# Minibinder variants against acyl-CoA thioesterase 2

The target is acyl-CoA thioesterase 2 from Alphaproteobacteria.

Target sequence: MSAIENLLSLLSIEQISENKFKASVREYGWKRVFGGLIVAQSIIASYKTVKDKRLHSLHSYFLRAGDPNITMNYEVNTLRDGRSFAQRIISAYQDNKLIFYMIASFQKKEIGLEHQENMAHKIPDPENLKTELEILDEVFRNSPHNIKDTRQRGRAIEFRPIKPRNIAEPKNEEPSQLMWLKTSHKIDTDLILNQALLAYASDYTILDTALMPHGISIFQRDIQVASLDHSIWYHNSDFDINNWTLYSQKSPNTSGNRGFAMGSLHTQKGNLIATVAQEGMIRYMPTI

Starting binder: SEDDEKFFDEFYDAYKEFRAVYRILKANAGSDPNDPELQKARKRLFELADELNAHRFSLSGPAD

Co-folded model of the target and the binder:
């Protein structure tokens, strides 16, 4: 079973009652639950309680690290059911401990004034870029041919950075990065699954931009990194996650053992589909 | 907590070995690609990369 097929099975959440759901959160080999998975499952659970409206925004907090070996229980509570808008609170629990808390807002489909920030100019074609794993292979250029192995199968979402980074040799950089993303294999999808998978992907690497100006790696002994919150605004839901999406990330601030990052997601044709914001703990613990 | 410290220490241990293996491979980039020791080092690098990837996807929720 491929990583994307496994992720799709995790997104097939079980409805226990009108407002309660449960799901497995076990992604093979991971020691804690990926926050993007929790956001994605919460989106799907909330949609099951809403009729004739589309998710346009969500705001959430990661309250405790999740255990991949324990079932996640979701409870969806109605805050409001209006004519044009509806809001839901989604609470995720493991063994009666609150892991995650989200408010989601839904709107009936409407047409109005339009404006967007344009995608950056002269973005390389994603088919000409290397994957993160292929970038690691460059150090051993005469490697014979078989590097396309299990590493590529470890991802449900394929990421191709515009400017490759060498995690073995961190250096001071501008606090921004661009990467193309899509599903690793083509899947059958719909509006809800497109939004859930975009949310899943949006939690990946966004906090790295907060570390870039400091020339440090998230893997250093004196640094502890954890996402604290995550917000998404869906500006245009007419997209297909099987197609390339450009994720443009930047960080305006690190301070107080936290880092803040923002992101924009554009289709390959340049349509802005979502904006993301996340703050994380970046605890600096200098050696002894 | 002790569980959090162990979790982050495992990240660091994997990263430290990853950098050491990377330096060996970088220093030997022009060498015979079929050298058994370099093949072993290359396999280890990819194993560590997979481990770091798993930890990277595990960074949600405050460590306390």
């Amino acid at each position: 079973m491929s990583a994307i097929e496994n992720l799709l099975s995790l997104l097939s959440i079980e409805q226990i009652s009108e407002n309660k759901f449960k799901a497995s959160v076990r992604e093979y080999g991971w020691k804690r639950v990926f926050g993007g998975l929790i956001v994605a499952q919460s989106i799907i659970a909330s949609y099951k309680t809403v009729k004739d409206k589309r998710l346009h925004s969500l705001h959430s907090y990661f309250l405790r690290a999740g255990d991949p070996n324990i079932t996640m229980n979701y409870e969806v509570n109605t805050l409001r059911d209006g004519r044009s808008f509806a809001q839901r609170i989604i609470s995720a629990y493991q063994d009666n401990k609150l892991i995650f808390y989200m408010i989601a807002s839904f709107q009936k489909k409407e047409i109005g004034l339009e404006h967007q920030e344009n995608m950056a100019h002269k973005i390389p074609d994603p088919e000409n870029l290397k994957t993160e794993l292929e970038i690691l292979d460059e150090v051993f250029r005469n490697s014979p041919h078989n590097i396309k192995d299990t590493r590529q199968r470890g991802r449900a979402i394929e990421f191709r950075p515009i400017k490759p980074r060498n995690i073995a040799e961190p250096k001071n950089e501008e606090p921004s990065q661009l990467m193309w993303l899509k599903t690793s294999h083509k899947i059958d999808t719909d509006l809800i699954l497109n939004q859930a998978l975009l949310a899943y992907a949006s939690d990946y690497t966004i906090l790295d931009t907060a570390l870039m100006p400091h020339g440090i790696s998230i893997f250093q002994r004196d640094i502890q990194v954890a996402s604290l919150d995550h917000s998404i605004w869906y500006h245009n839901s007419d997209f297909d996650i099987n197609n390339w999406t450009l994720y443009s990330q930047k960080s305006p601030n690190t301070s107080g053992n936290r880092g803040f990052a923002m992101g924009s997601l554009h289709t390959q044709k340049g349509n802005l589909i979502a904006t993301v914001a996340q703050e994380g703990m970046i605890r600096y613990m200098p050696t002894i | 907590s002790e569980d959090d410290e162990k979790f982050f220490d495992e990240f660091y241990d994997a990263y430290k070995e990853f950098r050491a293996v990377y330096r060996i491979l970088k220093a030997n980039a022009g060498s015979d690609p079929n050298d058994p020791e370099l093949q072993k080092a290359r396999k280890r690098l990819f194993e560590l990369a997979d481990e770091l990837n798993a930890h990277r996807f595990s960074l949600s929720g405050p460590a306390d």

Every structure and binding outcome here is computed, and none has been measured.

## 1. F46K

Binder Phe46, in helix 2, rests against target Asp137 and Ile147. The predicted affinity for F46K shows no real departure from the starting design, which remains the current lead. Lys46 keeps only the Ile147 contact and forms no salt bridge with Asp137. Its aliphatic stem may partly stand in for the ring.

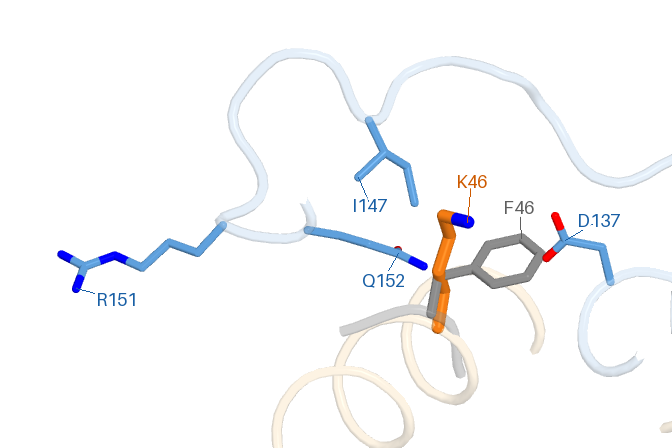
F46K, with the old side chain in gray, the new one in orange, and target Asp137, Ile147, Arg151 and Gln152 in blue. In every panel, a dashed line is a polar contact in that particular model; only those that persist from model to model count as bonds in the text.

## 2. E10M/R42S

Binder Glu10, in helix 1, forms a salt bridge with target Lys31, while Arg42, in helix 2, lies against target Phe140 and Ser143. With E10M/R42S, the binder is predicted to hold the target about as firmly, and neither mutation is kept. Met10 leans on Lys31 and Ser42 hydrogen-bonds to Ser143, so the new contacts may roughly offset those lost.

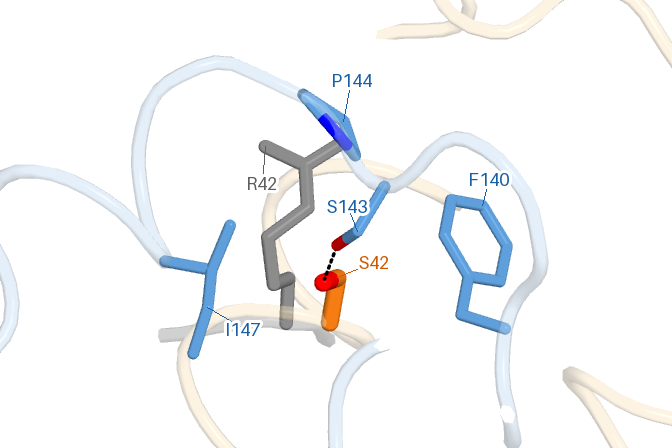
R42S with target Phe140, Ser143, Pro144 and Ile147.

## 3. L38V

Binder Leu38, in helix 2, has no consistent contact with the target. L38V is tried, and modelled binding holds steady, so the current lead stays. Val38 does not engage the target either, which probably explains why a shorter hydrophobic side chain is tolerated.

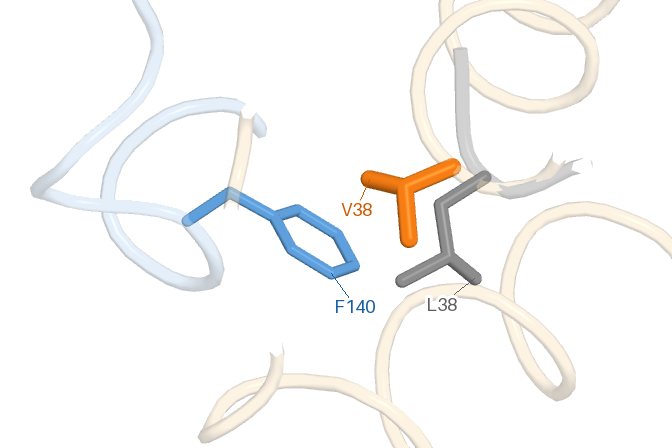
L38V with target Phe140.

## 4. F8L

Binder Phe8, in helix 1, sits against Gln224 in a target strand. For F8L, the computed call is no real difference, and Phe8 stays. Leu8 only grazes Gln224, and binder Ser58 loses its hydrogen bond to the target Lys31 backbone. An aromatic ring appears dispensable at position 8 in this background.

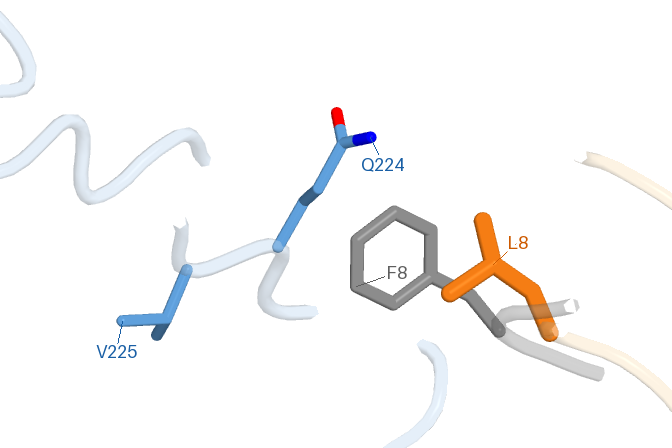
F8L with target Gln224 and Val225.

## 5. Y15Q/F57W

Binder Tyr15, in helix 1, hydrogen-bonds to the backbone of target Ile167 and nestles among Ile167, Ser217 and Phe219. Binder Phe57, in helix 2, meets the target aromatics Trp30, Phe34 and Tyr204. Predicted affinity for Y15Q/F57W declines from the current lead, and the variant is dropped.

The binder cannot be placed reliably, so its new contacts are unknown. Glutamine lacks tyrosine's broad ring and tryptophan may crowd the aromatic cluster, but neither effect is isolated.

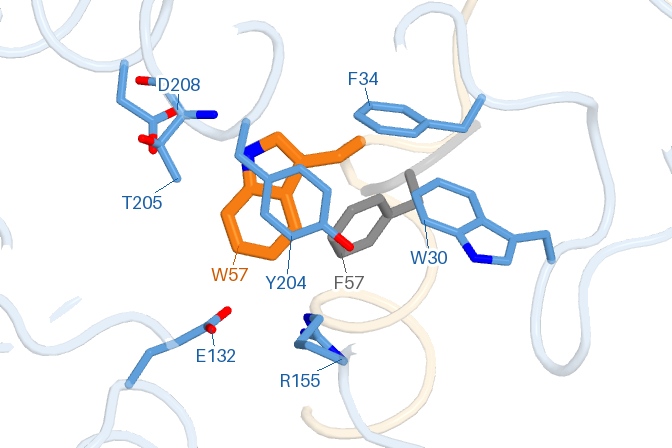
F57W with target residues including Trp30, Phe34, Arg155 and Tyr204.

## 6. D4E/Y15L/F46K

Binder Asp4, early in helix 1, pairs with target Arg32. Binder Tyr15 spans the target loops bearing Ile167 and Phe219, and Phe46 touches target Asp137 and Ile147. With D4E/Y15L/F46K, the binder is predicted to hold the target far less firmly, and the current lead stands.

No trustworthy binding geometry emerges. F46K alone is neutral and D4E preserves the charge, so suspicion falls on Y15L, which removes both ring and hydroxyl. This fits variant 5, although a combined effect remains possible.

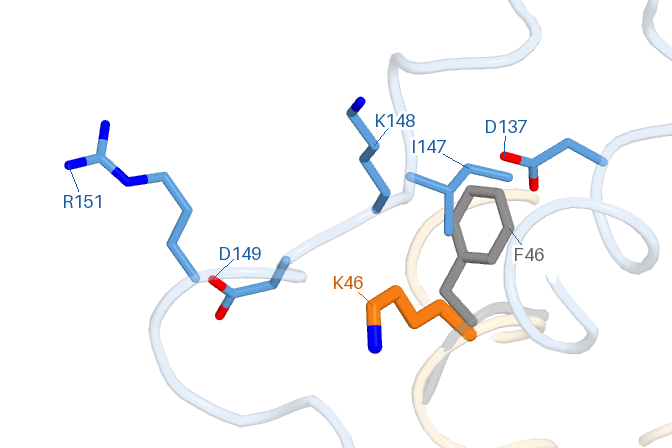
F46K with target Asp137, Ile147, Lys148, Asp149 and Arg151.

## 7. F11M/Y12R

In binder helix 1, Phe11 contacts target Phe219, and Tyr12 lies along target Gln220 and Arg221. F11M/Y12R is tried, and modelled binding rises, making this the current lead.

Met11 stays against Phe219, while Arg12 contacts Arg221 and hydrogen-bonds to its backbone. Binder Tyr15 and Arg56 also gain contacts on this target loop, though binder Asp9 loses its salt bridge to Arg221. Flexible methionine may let the helices settle around Phe219, but either mutation could be responsible.

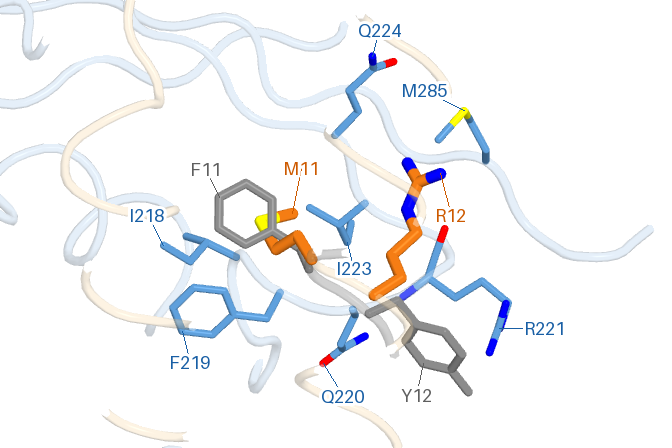
F11M and Y12R with target residues including Phe219, Gln220, Arg221 and Ile223.

## 8. K16D

Binder Lys16, in helix 1, makes no lasting contact with the target. For K16D, the computed call is better, and the mutation joins the current lead. Asp16 forms a salt bridge with target Arg221. Replacing a positive charge with a negative one near that arginine likely explains the gain, despite a lost hydrogen bond between binder Ser60 and target Asp203.

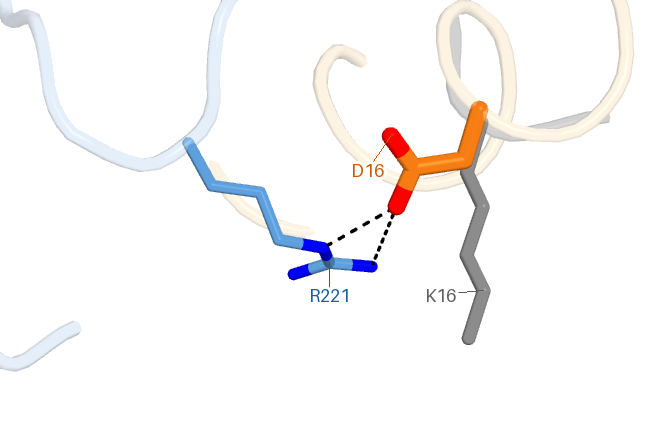
K16D with target Arg221.

## 9. E10Y

In the current lead, binder Glu10 only brushes target Lys31. Predicted affinity declines with E10Y, so Glu10 stays. Tyr10 rests against Lys31, but binder Phe8 leaves target Gln224, and binder Asp50 loses its salt bridge and hydrogen bond to target Arg153, which pairs with binder Glu51 instead. Since uncharged methionine is tolerated here in variant 2, the bulky ring seems a likelier cause than the missing charge.

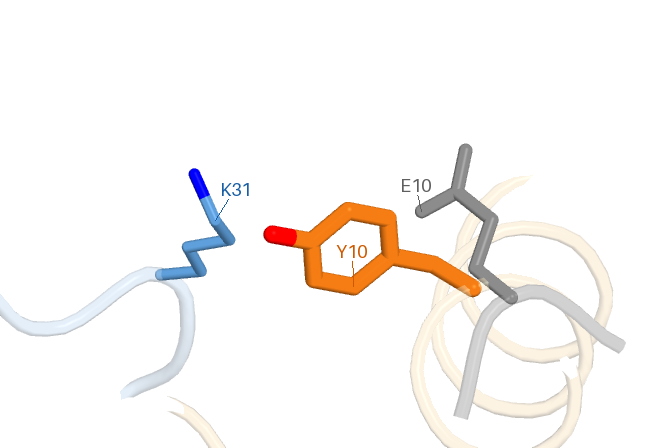
E10Y with target Lys31.

## 10. D4W/M11Y/F57L

Binder Asp4 pairs with target Arg32, Met11 touches target Phe219, and Phe57 sits among target Trp30, Phe34 and Tyr204. With D4W/M11Y/F57L, the binder is expected to hold the target far less firmly, and nothing is carried forward.

Trp4 gives up the salt bridge to lie against target Ala65 and Ala226, while Tyr11 and Leu57 keep their predecessors' partners. Binder Phe7 also loses target Lys31. Disturbing the start of helix 1 is a plausible cause, though a poorer fit at 11 or 57 could contribute.

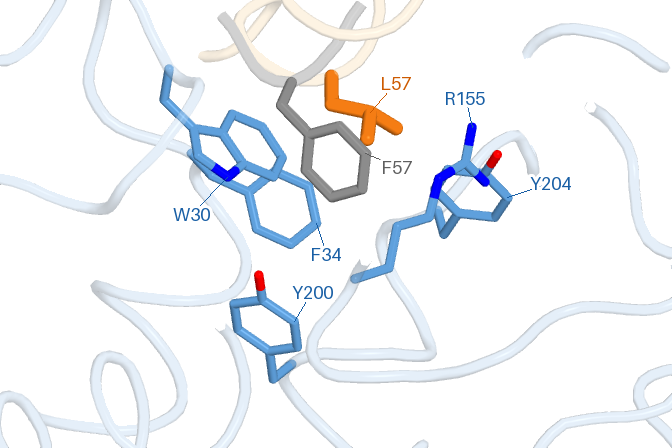
F57L with target Trp30, Phe34, Arg155, Tyr200 and Tyr204.

## 11. D50E

Binder Asp50, in helix 2, touches target Gln152 and engages target Arg153 through a salt bridge and backbone hydrogen bonds. D50E is tried, and modelled binding holds steady, leaving the current lead unchanged. The longer Glu50 loses these interactions and merely skims target Thr150. They may be worth little overall, as is common for polar contacts that compete with water.

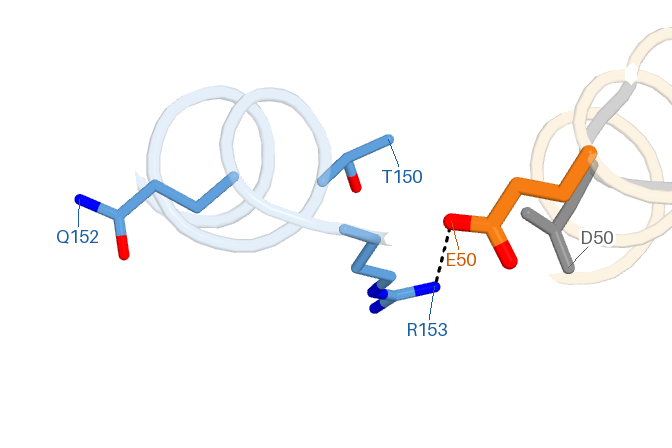
D50E with target Thr150, Gln152 and Arg153.

## 12. D3T/F18I

In binder helix 1, Asp3 lightly touches target Arg32, and Phe18 fits against target Leu136, Ile167 and Ala168. For D3T/F18I, the computed call is worse, and the pair is set aside. Thr3 has no regular partner, while Ile18 loses Leu136 and scarcely reaches the others. Poorer coverage of this hydrophobic patch is the likelier cause, though removing a negative charge near Arg32 may also matter.

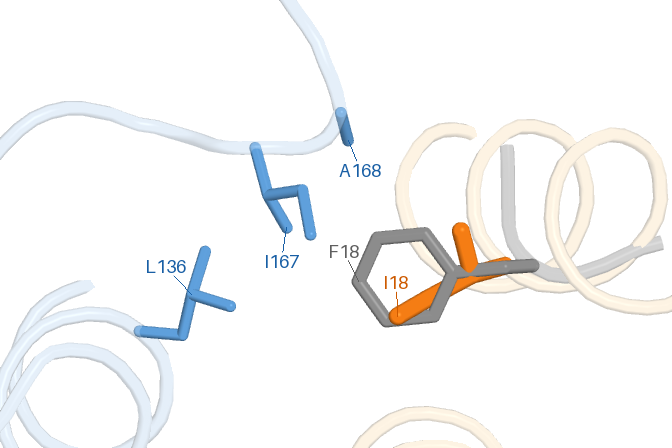
F18I with target Leu136, Ile167 and Ala168.

## 13. R12Y/R42T/F57M

Binder Arg12 lies against target Arg221, Arg42 hydrogen-bonds to target Ser143, and Phe57 contacts target Trp30, Phe34 and Tyr204. Predicted affinity for R12Y/R42T/F57M improves on the current lead, and all three mutations are carried forward.

The restored Tyr12 spreads across target Phe219, Gln220 and Arg221 and hydrogen-bonds to the Ile223 backbone. Thr42 hardly reaches Ser143, and Met57 keeps the same aromatic partners. Tyrosine's wider contact, without a positive charge beside Arg221, may explain the gain and hints that Met11 drives variant 7, but no mutation is isolated.

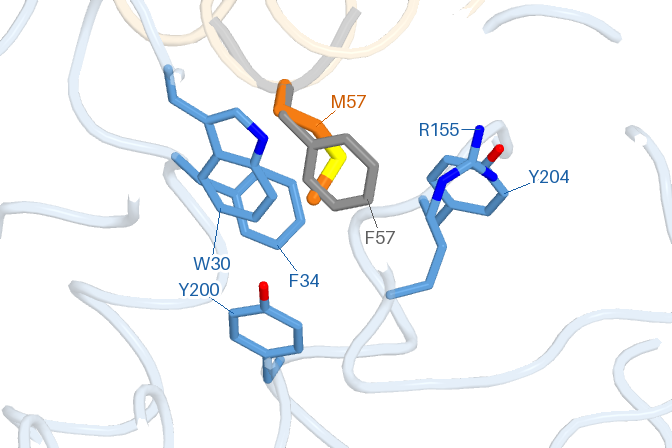
F57M with target Trp30, Phe34, Arg155, Tyr200 and Tyr204.

## 14. F8M

Binder Phe8 still rests on target Gln224. With F8M, the binder is predicted to hold the target less firmly, so Phe8 is retained. Met8 also contacts Gln224, while a salt bridge between the binder's terminal Asp64 and target Arg283 disappears. The local contacts do not explain the decline, especially as leucine is tolerated in the earlier background of variant 4.

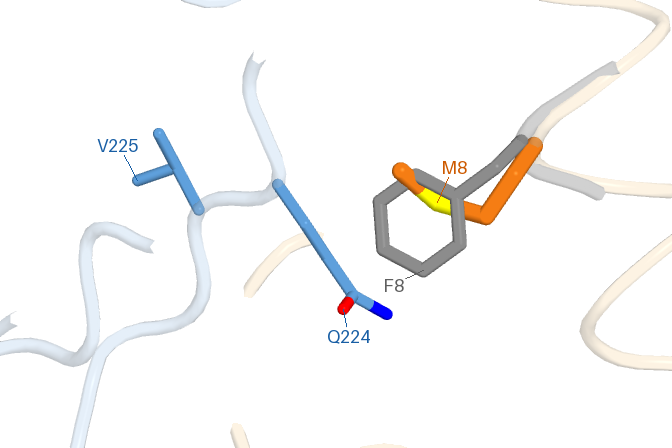
F8M with target Gln224 and Val225.

## 15. S58G

Binder Ser58, at the end of helix 2, touches target Arg32 and hydrogen-bonds to the backbones of target Lys31 and Arg32. S58G is tried, and modelled binding rises, so this becomes the current lead.

Gly58 makes only glancing contact with target Arg32 and Val33, while binder Asn53 gains a hydrogen bond to target Tyr204. Glycine allows backbone angles that suit helix ends, and may ease the turn into the binder's final loop enough to outweigh the lost hydrogen bonds.

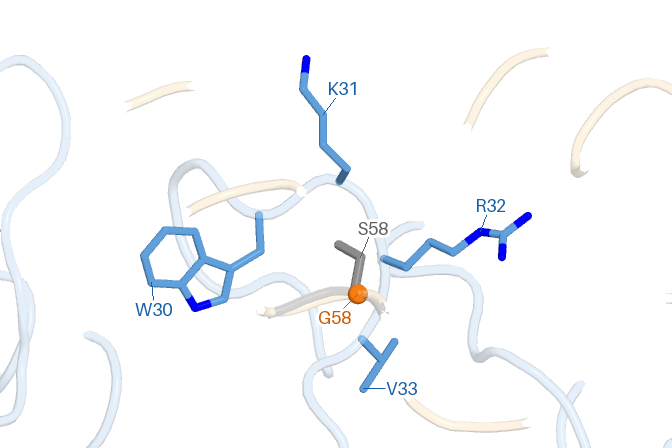
S58G with target Trp30, Lys31, Arg32 and Val33.

## 16. F8V/E51K/M57W

Binder Phe8 touches target Gln224. In helix 2, Glu51 forms salt bridges with target Lys31 and Arg153, and Met57 occupies the target's aromatic cluster. For F8V/E51K/M57W, the computed call is far worse, and the current lead stands.

Val8 and Lys51 both lose touch with the target. Trp57 adds target Tyr200 to its partners, but the bond from binder Asn53 to target Tyr204 is lost. Charge repulsion at 51, a short side chain at 8 and crowding at 57 could each contribute.

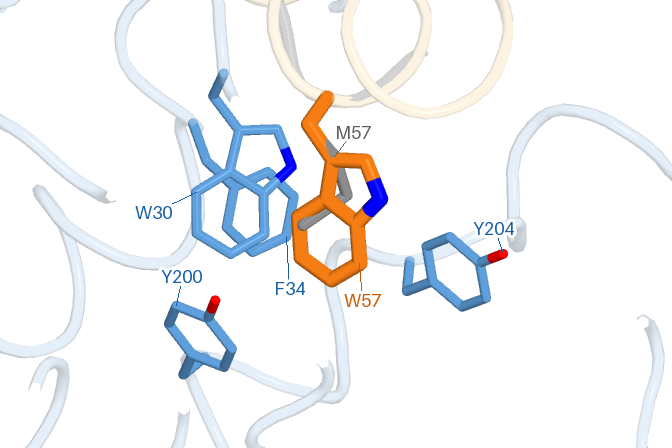
M57W with target Trp30, Phe34, Tyr200 and Tyr204.

## 17. N53Y

Binder Asn53, in helix 2, hydrogen-bonds to target Tyr204. Predicted affinity for N53Y shows no clear departure from the current lead, and Asn53 stays. Tyr53 lies against target Trp30, Arg155 and Tyr204, but binder Tyr15 and Phe46 lose their packing with target Ile167 and Leu133, respectively. The gains and losses probably cancel.

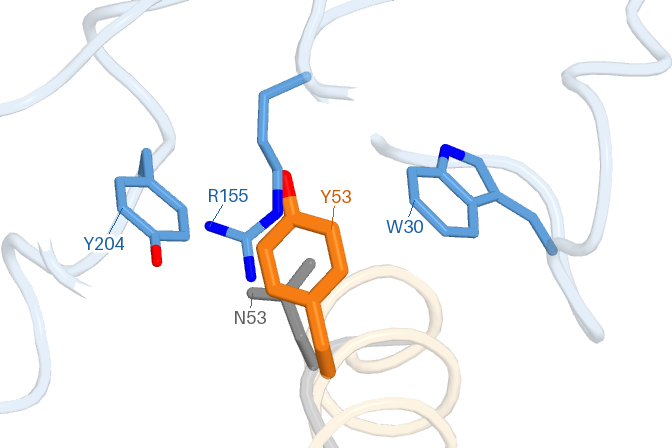
N53Y with target Trp30, Arg155 and Tyr204.

## Overall design and target preferences

The best design is variant 15, predicted to bind far better than the start. It carries F11M/K16D/R42T/F57M/S58G, with position 12 back at tyrosine.

Final binder: SEDDEKFFDEMYDAYDEFRAVYRILKANAGSDPNDPELQKATKRLFELADELNAHRMGLSGPAD

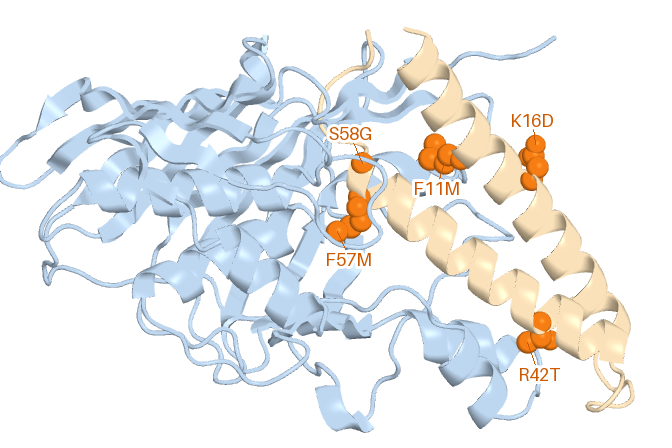
The final complex, with the target in pale blue, the binder in pale orange, and side chains that differ from the start as orange spheres.

On binder helix 1, the predictions favor aromatic and hydrophobic side chains facing the target loops around Ile167 and Phe219. Tyr12 and Tyr15 combine ring packing with hydrogen bonds to the target backbone, while Met11 and Phe18 cover nonpolar surface, although the evidence for each comes from combined mutations. Phenylalanine remains the safest choice at 8, against target Gln224.

They also favor acidic binder residues opposite the target's basic ones. The clearest case is Asp16 with Arg221, followed less certainly by Asp4 with Arg32 and Glu51 with Lys31 and Arg153. At the end of helix 2, glycine is preferred to serine at 58, and methionine at 57 appears to suit target Trp30, Phe34 and Tyr204. The binder loop that follows makes backbone hydrogen bonds with target Ser227, but no variant tests it.

Binder positions 38, 42, 46, 50 and 53 tolerate the substitutions tried. The predictions argue against tyrosine at 10 and methionine at 8. With less certainty about individual causes, they also argue against replacing Tyr15, shrinking Phe18, removing the negative charge at 4 or 51, and placing tryptophan at 57.